# Antibody variants against a DUF6966 domain-containing protein

Target, a DUF6966 domain-containing protein from Streptosporangiales: MAAPSEEDRVRRVLHALIELLERAGEPHASYAEGLRRLDSQVEEAHDRDSPELLQYAIRHILSLNGGMGSFRDVVLMNAQGVLPEQDEFYELRGQLFEAARDELR

Starting antibody Fv, numbered sequentially along each chain: VH: EVQLVESGGGLVQPGGSLRLSCAASGFTISDSVMNWVRQAPGKGLEWVGEIRDVLGVVTTHYAESVKGRFTISRDDSKNSLYLQMNSLKTEDTAVYYCARWNSDDDDLDDDEGSKEPWGQGTTVTVSS VL: DIVMTQTPLSLSVTPGQPASISCKSSQSVVYDGYDTYLNWVLQKPGQSPQRLIYEASYRASGVPDRFSGSGSGTDFTLKISRVEAEDVGVYYCMQNYDAPTFGQGTKLEIK

Predicted complex (target, then binder):
């Protein structure tokens, strides 16, 4: 059985985002800690087989797309300009929101 | 039960200062996007500013008309939101509301009877 | 700033008749082709504002189904299929795509 079909799509994208942010370094790596907390909430919901905890975790993720000034507006850059990781970051962030919305249906 | 209660309004002279408070109950303000909105007498609604957490980083944003004069803060231990208003002008005269713009989804059960709460407002009058 | 323009600014409606309010934004309030940051807010006489519609078309909890929102991009409409006496007040559209801004408001009165 393929590993992706056994892992929650939301969690797969969270893990990819965390890894990318850690590669990007500080100050962007600071966001990875918050994303790990969200991932832990999703994991706990699955471990407890709790639809209520899952809905709570998914709504936390969706709140990251909360208009101006939210995580939606984060750009990966340093003193030299926009990082090469920015395009991948943009795509993964969009995938996270899409996966989270699909989970609510 | 979710509630927001503003206080601290009053009469102040131009150039003066005033601090508004907003006490929240039934939810945790640090988990929310909190806003100040004002309404001048006989006029429409005008956004003043917001405070939120972005993955653990507290951020604030302000309308251009109040930048540099107004400061939003919160005290998480008291579950309270504040608006510090300095260098007040007569055009700042308004009813000031605090509001939560937290959830856009009706599936959250902790939102019983809620329509994204607004407080009852507190009146600020800036006049000689 | 995104300018929100409402028309009409005042409505006088016979009970049981429909009402329609237009809201136009100076630029698109749709993010990523997906999320629409458009809300409708009602302020009844002597009361605090309350949200009626979010994401252009979804009714907030407890809002009667005679209220409906539609539109996309820059053009949005709030409709009330059968106006009732309790619907009097001032209706605002509001965008939160960028720094939030409100329309001028539309005062609805019973004829």
């Amino acid at each position: 059985m393929a590993a992706p079909s056994e892992e929650d799509r939301v969690r797969r994208v969270l893990h990819a985002l965390i890894e990318l942010l850690e590669r990007a370094g500080e100050p962007h790596a600071s966001y990875a800690e918050g994303l790990r907390r969200l991932d832990s909430q999703v994991e706990e919901a699955h471990d407890r087989d709790s639809p209520e905890l899952l809905q709570y975790a998914i709504r936390h993720i969706l709140s990251l797309n909360g208009g101006m000034g939210s995580f939606r507006d984060v750009v990966l850059m340093n003193a030299q300009g926009v990082l090469p990781e920015q395009d991948e970051f943009y795509e993964l962030r969009g995938q996270l929101f899409e996966a989270a919305r699909d989970e609510l249906r | 039960e979710v509630q927001l209660v503003e206080s601290g309004g009053g009469l102040v002279q131009p150039g003066g200062s005033l601090r508004l408070s907003c006490a929240a109950s039934g939810f945790t303000i640090s988990d929310s996007v909190m806003n100040w909105v004002r309404q001048a007498p006989g006029k429409g609604l005008e956004w003043v500013g917001e405070i939120r957490d972005v993955l653990g980083v507290v951020t604030t944003h302000y309308a251009e008309s109040v930048k540099g004069r107004f400061t939003i803060s919160r005290d998480d231990s008291k579950n309270s939101l504040y608006l510090q208003m300095n260098s007040l002008k007569t055009e700042d005269t308004a009813v000031y509301y605090c509001a939560r713009w937290n959830s856009d989804d009706d599936d959250l059960d902790d939102d019983e009877g809620s329509k994204e709460p607004w407080g009852q407002g507190t009146t600020v009058t800036v006049s000689s | 700033d995104i300018v929100m323009t409402q028309t009409p600014l005042s409505l006088s409606v016979t009970p049981g008749q429909p009402a329609s309010i237009s809201c136009k934004s100076s630029q698109s309030v749709v993010y990523d082709g997906y999320d629409t940051y458009l809300n409708w807010v009602l302020q009844k006489p002597g009361q605090s504002p309350q949200r009626l519609i979010y994401e252009a078309s979804y009714r907030a909890s407890g809002v009667p189904d005679r209220f409906s929102g539609s539109g996309s991009g820059t053009d949005f409409t709030l409709k009330i299929s059968r106006v009732e006496a309790e619907d009097v007040g001032v209706y605002y559209c509001m965008q939160n795509y960028d720094a939030p801004t409100f329309g001028q408001g539309t005062k609805l009165e019973i004829k």

All structures and binding outcomes here are model predictions rather than measurements, so experiments could show otherwise.

## CDR-H2 and the light-chain loops

Variant 1 combines heavy-chain V54I and L55W with light-chain Y31L. In the starting design, the first baseline, heavy-chain V54 touches target Y31, S70 and F71, while L55 nestles among target Y31, G34, L35, L64 and F71. Light-chain Y31 meets target N65 and R72. Where is this variant predicted to land relative to the baseline?

Result: Below it. The model cannot place the antibody reliably. Tryptophan may be too bulky for the leucine's hydrophobic pocket, though any of the mutations could be responsible.

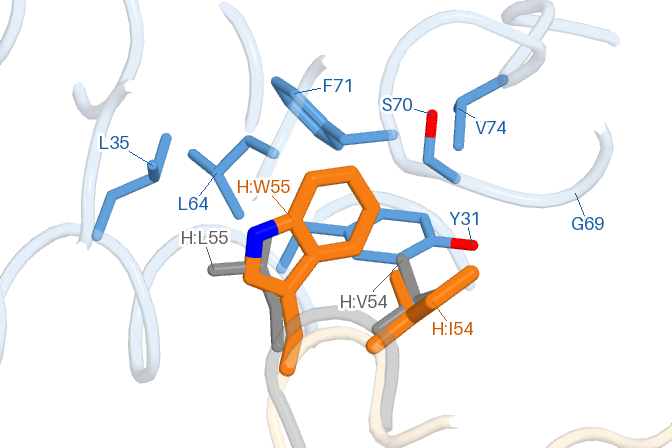
Heavy-chain L55W and V54I are overlaid on the baseline pose, with old side chains gray, new ones orange, and target residues, including Y31, L35 and F71, blue. The close-ups each come from a single predicted structure, whose polar contacts are dashed; some don't hold up in repeat predictions, and the text doesn't count them.

Variant 2 carries light-chain Y37G and Y97I. Y37, in CDR-L1, hydrogen-bonds to the target's N65 backbone and lies against its G66 and G67. Y97, in CDR-L3, bonds through its backbone to target R72. Would these mutations make predicted binding worse or better?

Result: Neither, and the baseline stays. Light-chain G37 loses steady contact, while I97 keeps the R72 bond and adds a backbone bond to target M68. The gain may offset the loss.

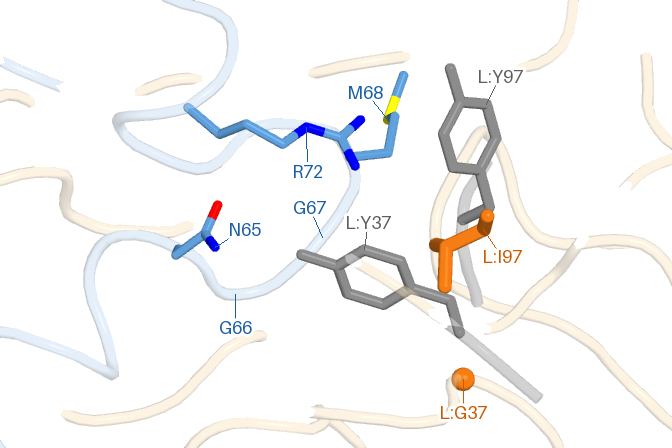
Light-chain Y97I and Y37G appear with target N65 through M68 and R72.

Variant 3 makes light-chain Y97R alone, replacing the tyrosine whose backbone bonds to target R72. Should it be considered a predicted gain-of-binding variant?

Result: No, predicted binding is about the same, and the mutation is not kept. The bond to R72 persists, presumably because a backbone bond depends little on the side chain.

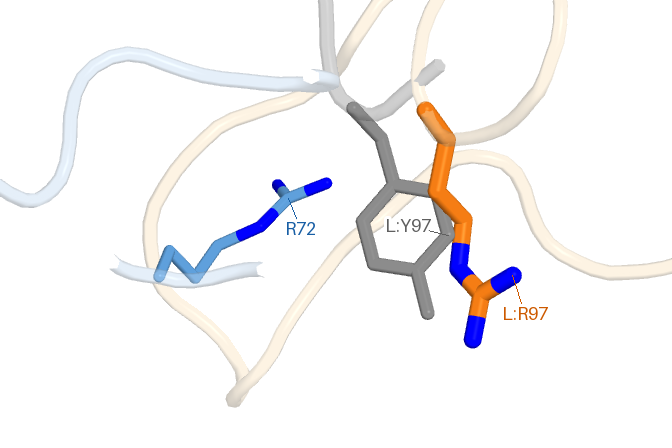
Light-chain Y97R is shown beside target R72.

Variant 4 pairs heavy-chain R52Y with light-chain Y34S. R52, in CDR-H2, hydrogen-bonds to the target's M68 backbone and rests against its G69 and S70. Y34, in CDR-L1, touches target R101. Is predicted binding gained or reduced?

Result: Reduced. No dependable binding mode emerges, and the pair is dropped. Tyrosine probably cannot reproduce arginine's bond to the loop, but the smaller serine could also cost contact.

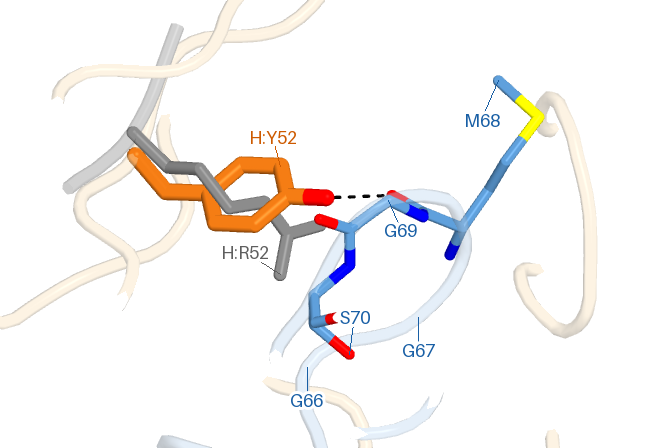
Heavy-chain R52Y appears with target G66 through S70.

## CDR-H3 and CDR-L3

Variant 5 makes heavy-chain D107N at a CDR-H3 position without lasting target contact. Is it expected to keep, gain or lose binding?

Result: It is expected to keep it, and the baseline is unchanged. The asparagine also fails to engage, and light-chain A99 loses contact with target M68. Simply removing this charge seems to matter little.

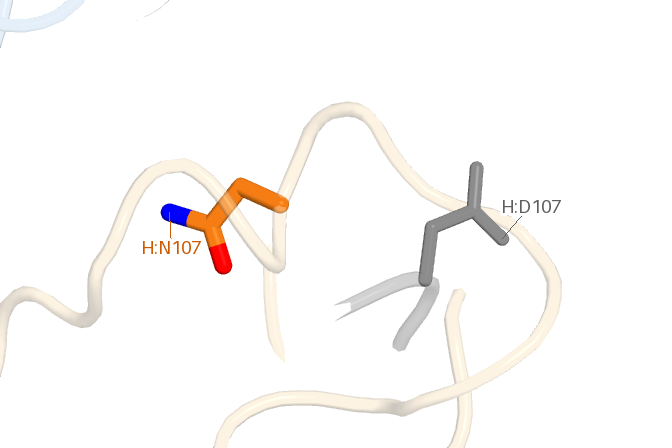
Heavy-chain D107N is shown with the baseline overlaid on the new pose and no target residue near enough to draw.

Variant 6 makes light-chain Y97D, where tyrosine offers target R72 only a backbone hydrogen bond. How does its modelled binding compare with the baseline's?

Result: It is predicted to bind far more tightly and becomes the baseline. D97 keeps the backbone bond and adds a salt bridge to R72. Target M68 gains a backbone bond with light-chain N96 and loses contact with light-chain A99. Charge pairing is the likely cause, since arginine at this position brings no benefit.

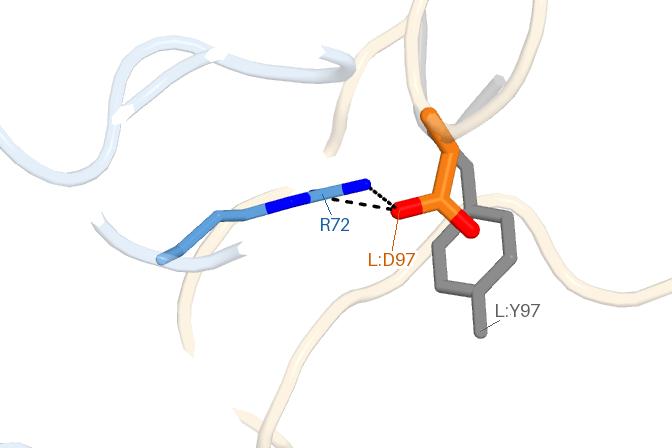
Light-chain Y97D is shown beside target R72.

## The target's hydrophobic pocket and glycine-rich loop

Variant 7 combines heavy-chain L55K and V57N in CDR-H2. L55 occupies the pocket lined by target L35, L64 and F71, and V57 leans against target S30 and Y31. Where does the prediction put this variant relative to the baseline?

Result: Far below it, so both mutations are discarded. The antibody's position becomes uncertain. Burying a charged lysine among nonpolar residues is probably costly, though its effect cannot be separated from the asparagine's.

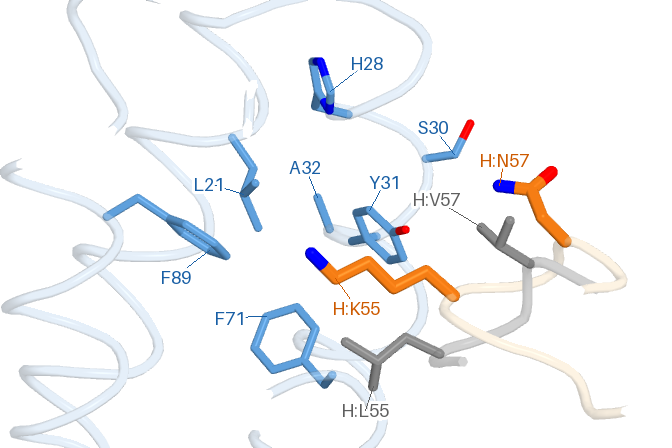
Heavy-chain L55K and V57N are overlaid on the baseline pose near target S30, Y31 and F71.

Variant 8 carries heavy-chain E50H and L55H with light-chain D98V. L55 fills the pocket, whereas E50 only grazes target M68 and G69, and D98 only brushes target M68 and R72. Would modelled binding get worse or better?

Result: Far worse, and the baseline stands. The model settles on no clear complex. Polar, rigid histidine may suit the pocket poorly, but removing the two acidic side chains could also contribute.

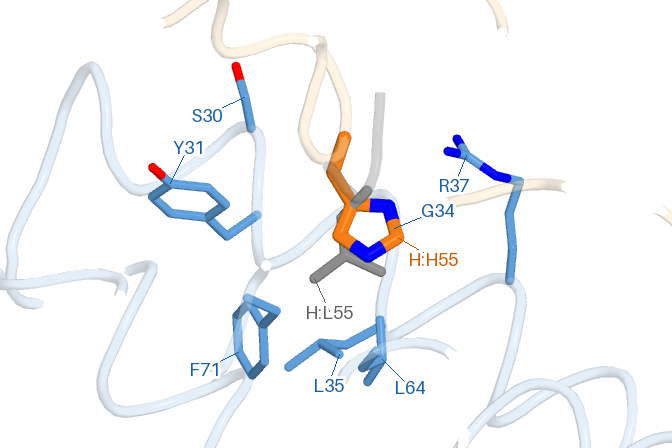
Heavy-chain L55H appears with target Y31, L35, L64 and F71.

Variant 9 makes light-chain Y37T. In the current baseline, this tyrosine lies along target G66 and G67 and hydrogen-bonds to the target's N65 side chain and N65 and G67 backbones. Should this count as a predicted gain of binding?

Result: No, it is a large predicted loss and is rejected. The docking becomes unreliable, probably because threonine is too short to reach the loop. Glycine is tolerated here in variant 2, but alongside Y97I and in a baseline where the tyrosine is less extensively bonded, so its importance appears to depend on context.

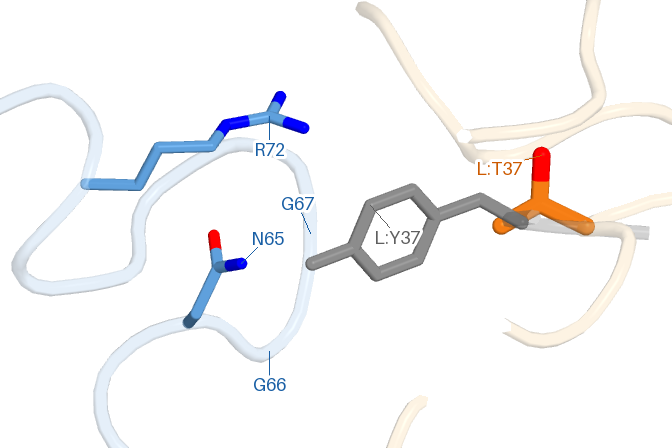
Light-chain Y37T is shown with target N65, G66, G67 and R72.

Variant 10 makes heavy-chain R52A, trimming the side chain that bonds to the target's M68 backbone and touches its G69 and S70. Is computed binding gained or reduced?

Result: Sharply reduced, so arginine stays. No trustworthy pose remains. Together with variant 4, this suggests that the loop's exposed backbone calls for arginine's long, flexible hydrogen-bond donor.

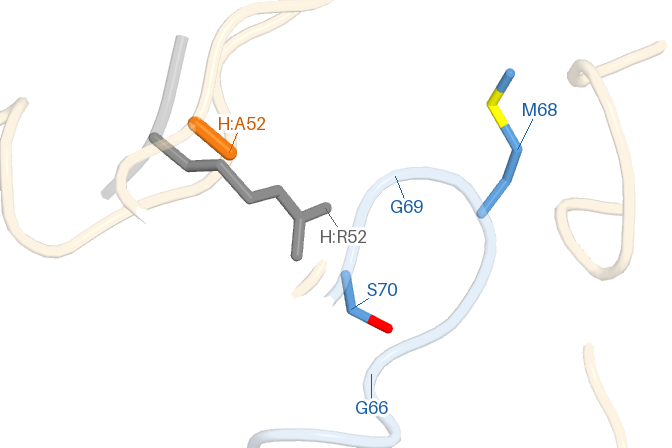
Heavy-chain R52A appears with target G66, M68, G69 and S70.

## The heavy-chain loops and CDR-L1

Variant 11 pairs heavy-chain D104S and D105K in CDR-H3. D104 lightly touches target R59 and S63, and D105 has no consistent partner. Is this variant expected to keep, gain or lose binding?

Result: It is expected to gain a great deal and becomes the baseline. The new residues make only glancing contacts, S104 with target L62, S63, N65 and G66, and K105 with target R59. Their neighbours do more: heavy-chain S103 touches target G66 and bonds to its backbone, and heavy-chain D106 forms a salt bridge with R59. The pair may help this very acidic loop settle by easing its internal repulsion.

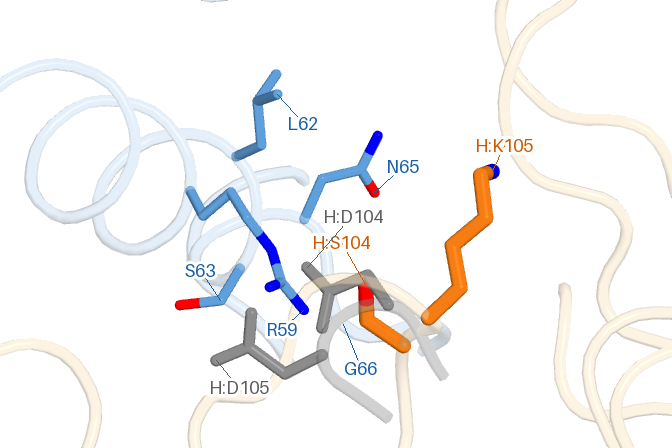
Heavy-chain D104S and D105K are shown with target R59, L62, S63, N65 and G66.

Variant 12 combines heavy-chain L55Y, in the hydrophobic pocket, with light-chain Y34D, where tyrosine touches target L62 and R101. How does its predicted binding compare with the baseline's?

Result: It is predicted to bind far more weakly and is set aside. Its placement is unresolved. Tyrosine may overfill the pocket, and aspartate gives up an aromatic surface, so either could be to blame.

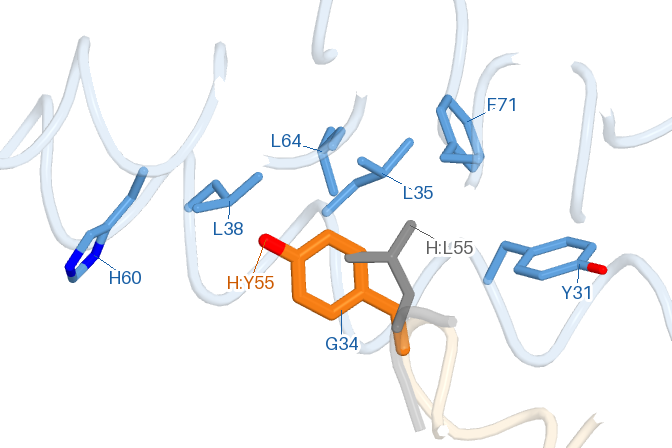
Heavy-chain L55Y appears with target Y31, L35, L38, L64 and F71.

Variant 13 carries heavy-chain D106Y and D107F with light-chain Y31S. D106 salt-bridges target R59 and touches target L62 and S63, while D107 only skims R59 and S63. Light-chain Y31 rests against target N65 and R72. Where is this variant predicted to land?

Result: Above the baseline, which it replaces. Heavy-chain Y106 lies against target R59, L62 and S63 and bonds through its backbone to R59, while F107 covers target Y56, R59 and H60. Light-chain S31 hydrogen-bonds to target N65 and R72, and light-chain Y37 and P100 gain packing against target N65 and M68, respectively.

The R59 salt bridge disappears, as do the contacts of heavy-chain S103 with target G66 and heavy-chain L108 with target Y56. Aromatic coverage of the helix and the serine's bonds plausibly outweigh these losses, but no single mutation can be credited.

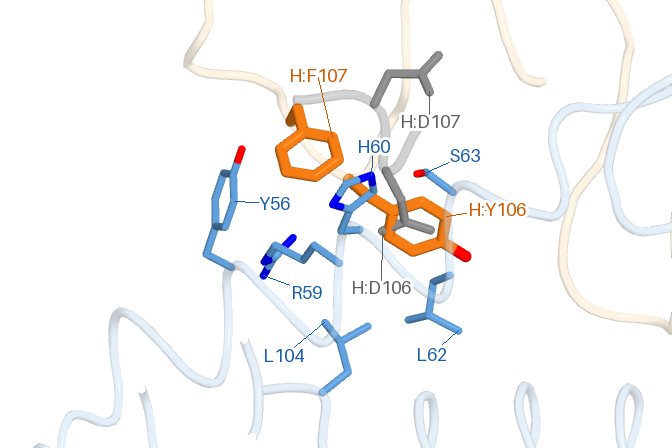
Heavy-chain D106Y and D107F are shown with target Y56, R59, H60, L62 and S63.

## CDR-L3 and the edge of CDR-H2

Variant 14 pairs heavy-chain V57P with light-chain D97G. V57 touches target S30 and Y31, and D97 holds target R72 by a salt bridge and a backbone bond. Would predicted binding be worse or better?

Result: Worse, and neither mutation is kept. Proline preserves valine's contacts, but glycine retains only the backbone bond. Light-chain S31 loses its bonds to target N65 and R72, and heavy-chain V54 leaves target S70, although light-chain D35 gains a bond to N65. Given variant 6, the missing salt bridge is the likeliest cause, though proline may contribute.

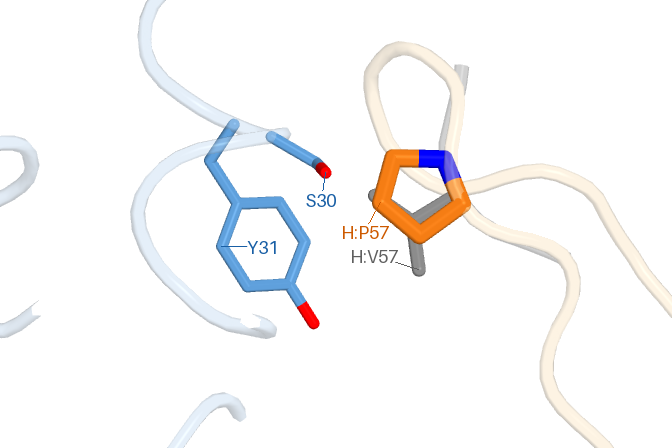
Heavy-chain V57P appears with target S30 and Y31.

Variant 15 makes light-chain N96L, where asparagine shares a backbone-to-backbone hydrogen bond with target M68. Should it be considered a predicted gain-of-binding variant?

Result: No, it is predicted to lose binding and is not adopted. The M68 bond survives. Heavy-chain F107 loses contact with target Y56 and R59, heavy-chain Y106 trades target S63 for target L104, and heavy-chain S104 picks up S63. The local contacts do not explain the loss, which may arise indirectly through CDR-H3.

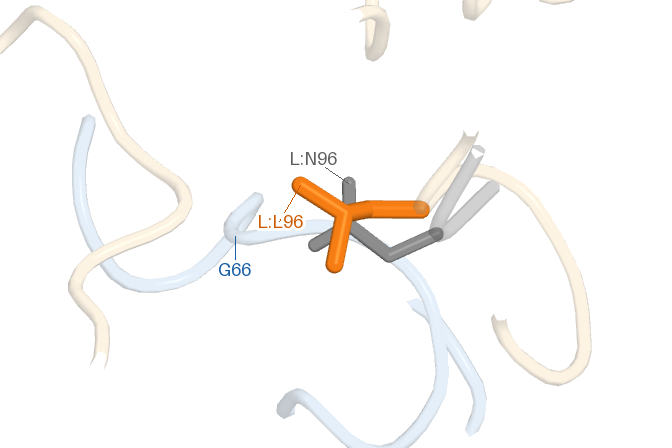
Light-chain N96L is shown with target G66.

## The whole interface

Variant 13 is the best design overall, with predicted binding far better than the start's. It carries heavy-chain D104S, D105K, D106Y and D107F, and light-chain Y31S and Y97D.

Final sequence: VH: EVQLVESGGGLVQPGGSLRLSCAASGFTISDSVMNWVRQAPGKGLEWVGEIRDVLGVVTTHYAESVKGRFTISRDDSKNSLYLQMNSLKTEDTAVYYCARWNSSKYFLDDDEGSKEPWGQGTTVTVSS VL: DIVMTQTPLSLSVTPGQPASISCKSSQSVVSDGYDTYLNWVLQKPGQSPQRLIYEASYRASGVPDRFSGSGSGTDFTLKISRVEAEDVGVYYCMQNDDAPTFGQGTKLEIK

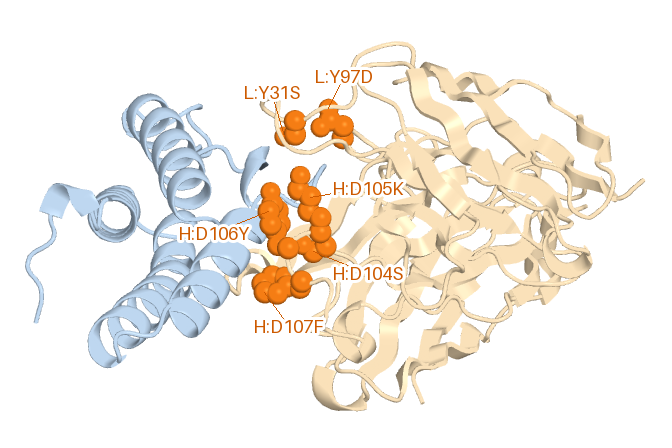
The final complex shows the target in pale blue, the antibody in pale orange, and side chains that differ from the start as orange spheres.

The predictions favor a medium-sized aliphatic residue, heavy-chain L55, in the pocket formed by target Y31, L35, L64 and F71, flanked by heavy-chain V54 and V57. Along the target's N65 to S70 loop, they favor long hydrogen-bonding side chains, heavy-chain R52 and light-chain Y37. Target R72 is best matched by the acidic light-chain D97. A less acidic CDR-H3 is also favored, as is the combination of aromatic heavy-chain Y106 and F107, on the helix around target R59, with small, polar light-chain S31.

The predictions argue against shortening heavy-chain R52 or light-chain Y37 in this design, removing the charge of light-chain D97, or putting leucine at light-chain 96. Aromatic or charged replacements for heavy-chain L55 and small polar replacements for light-chain Y34 also look best avoided, although each is tested only alongside other mutations.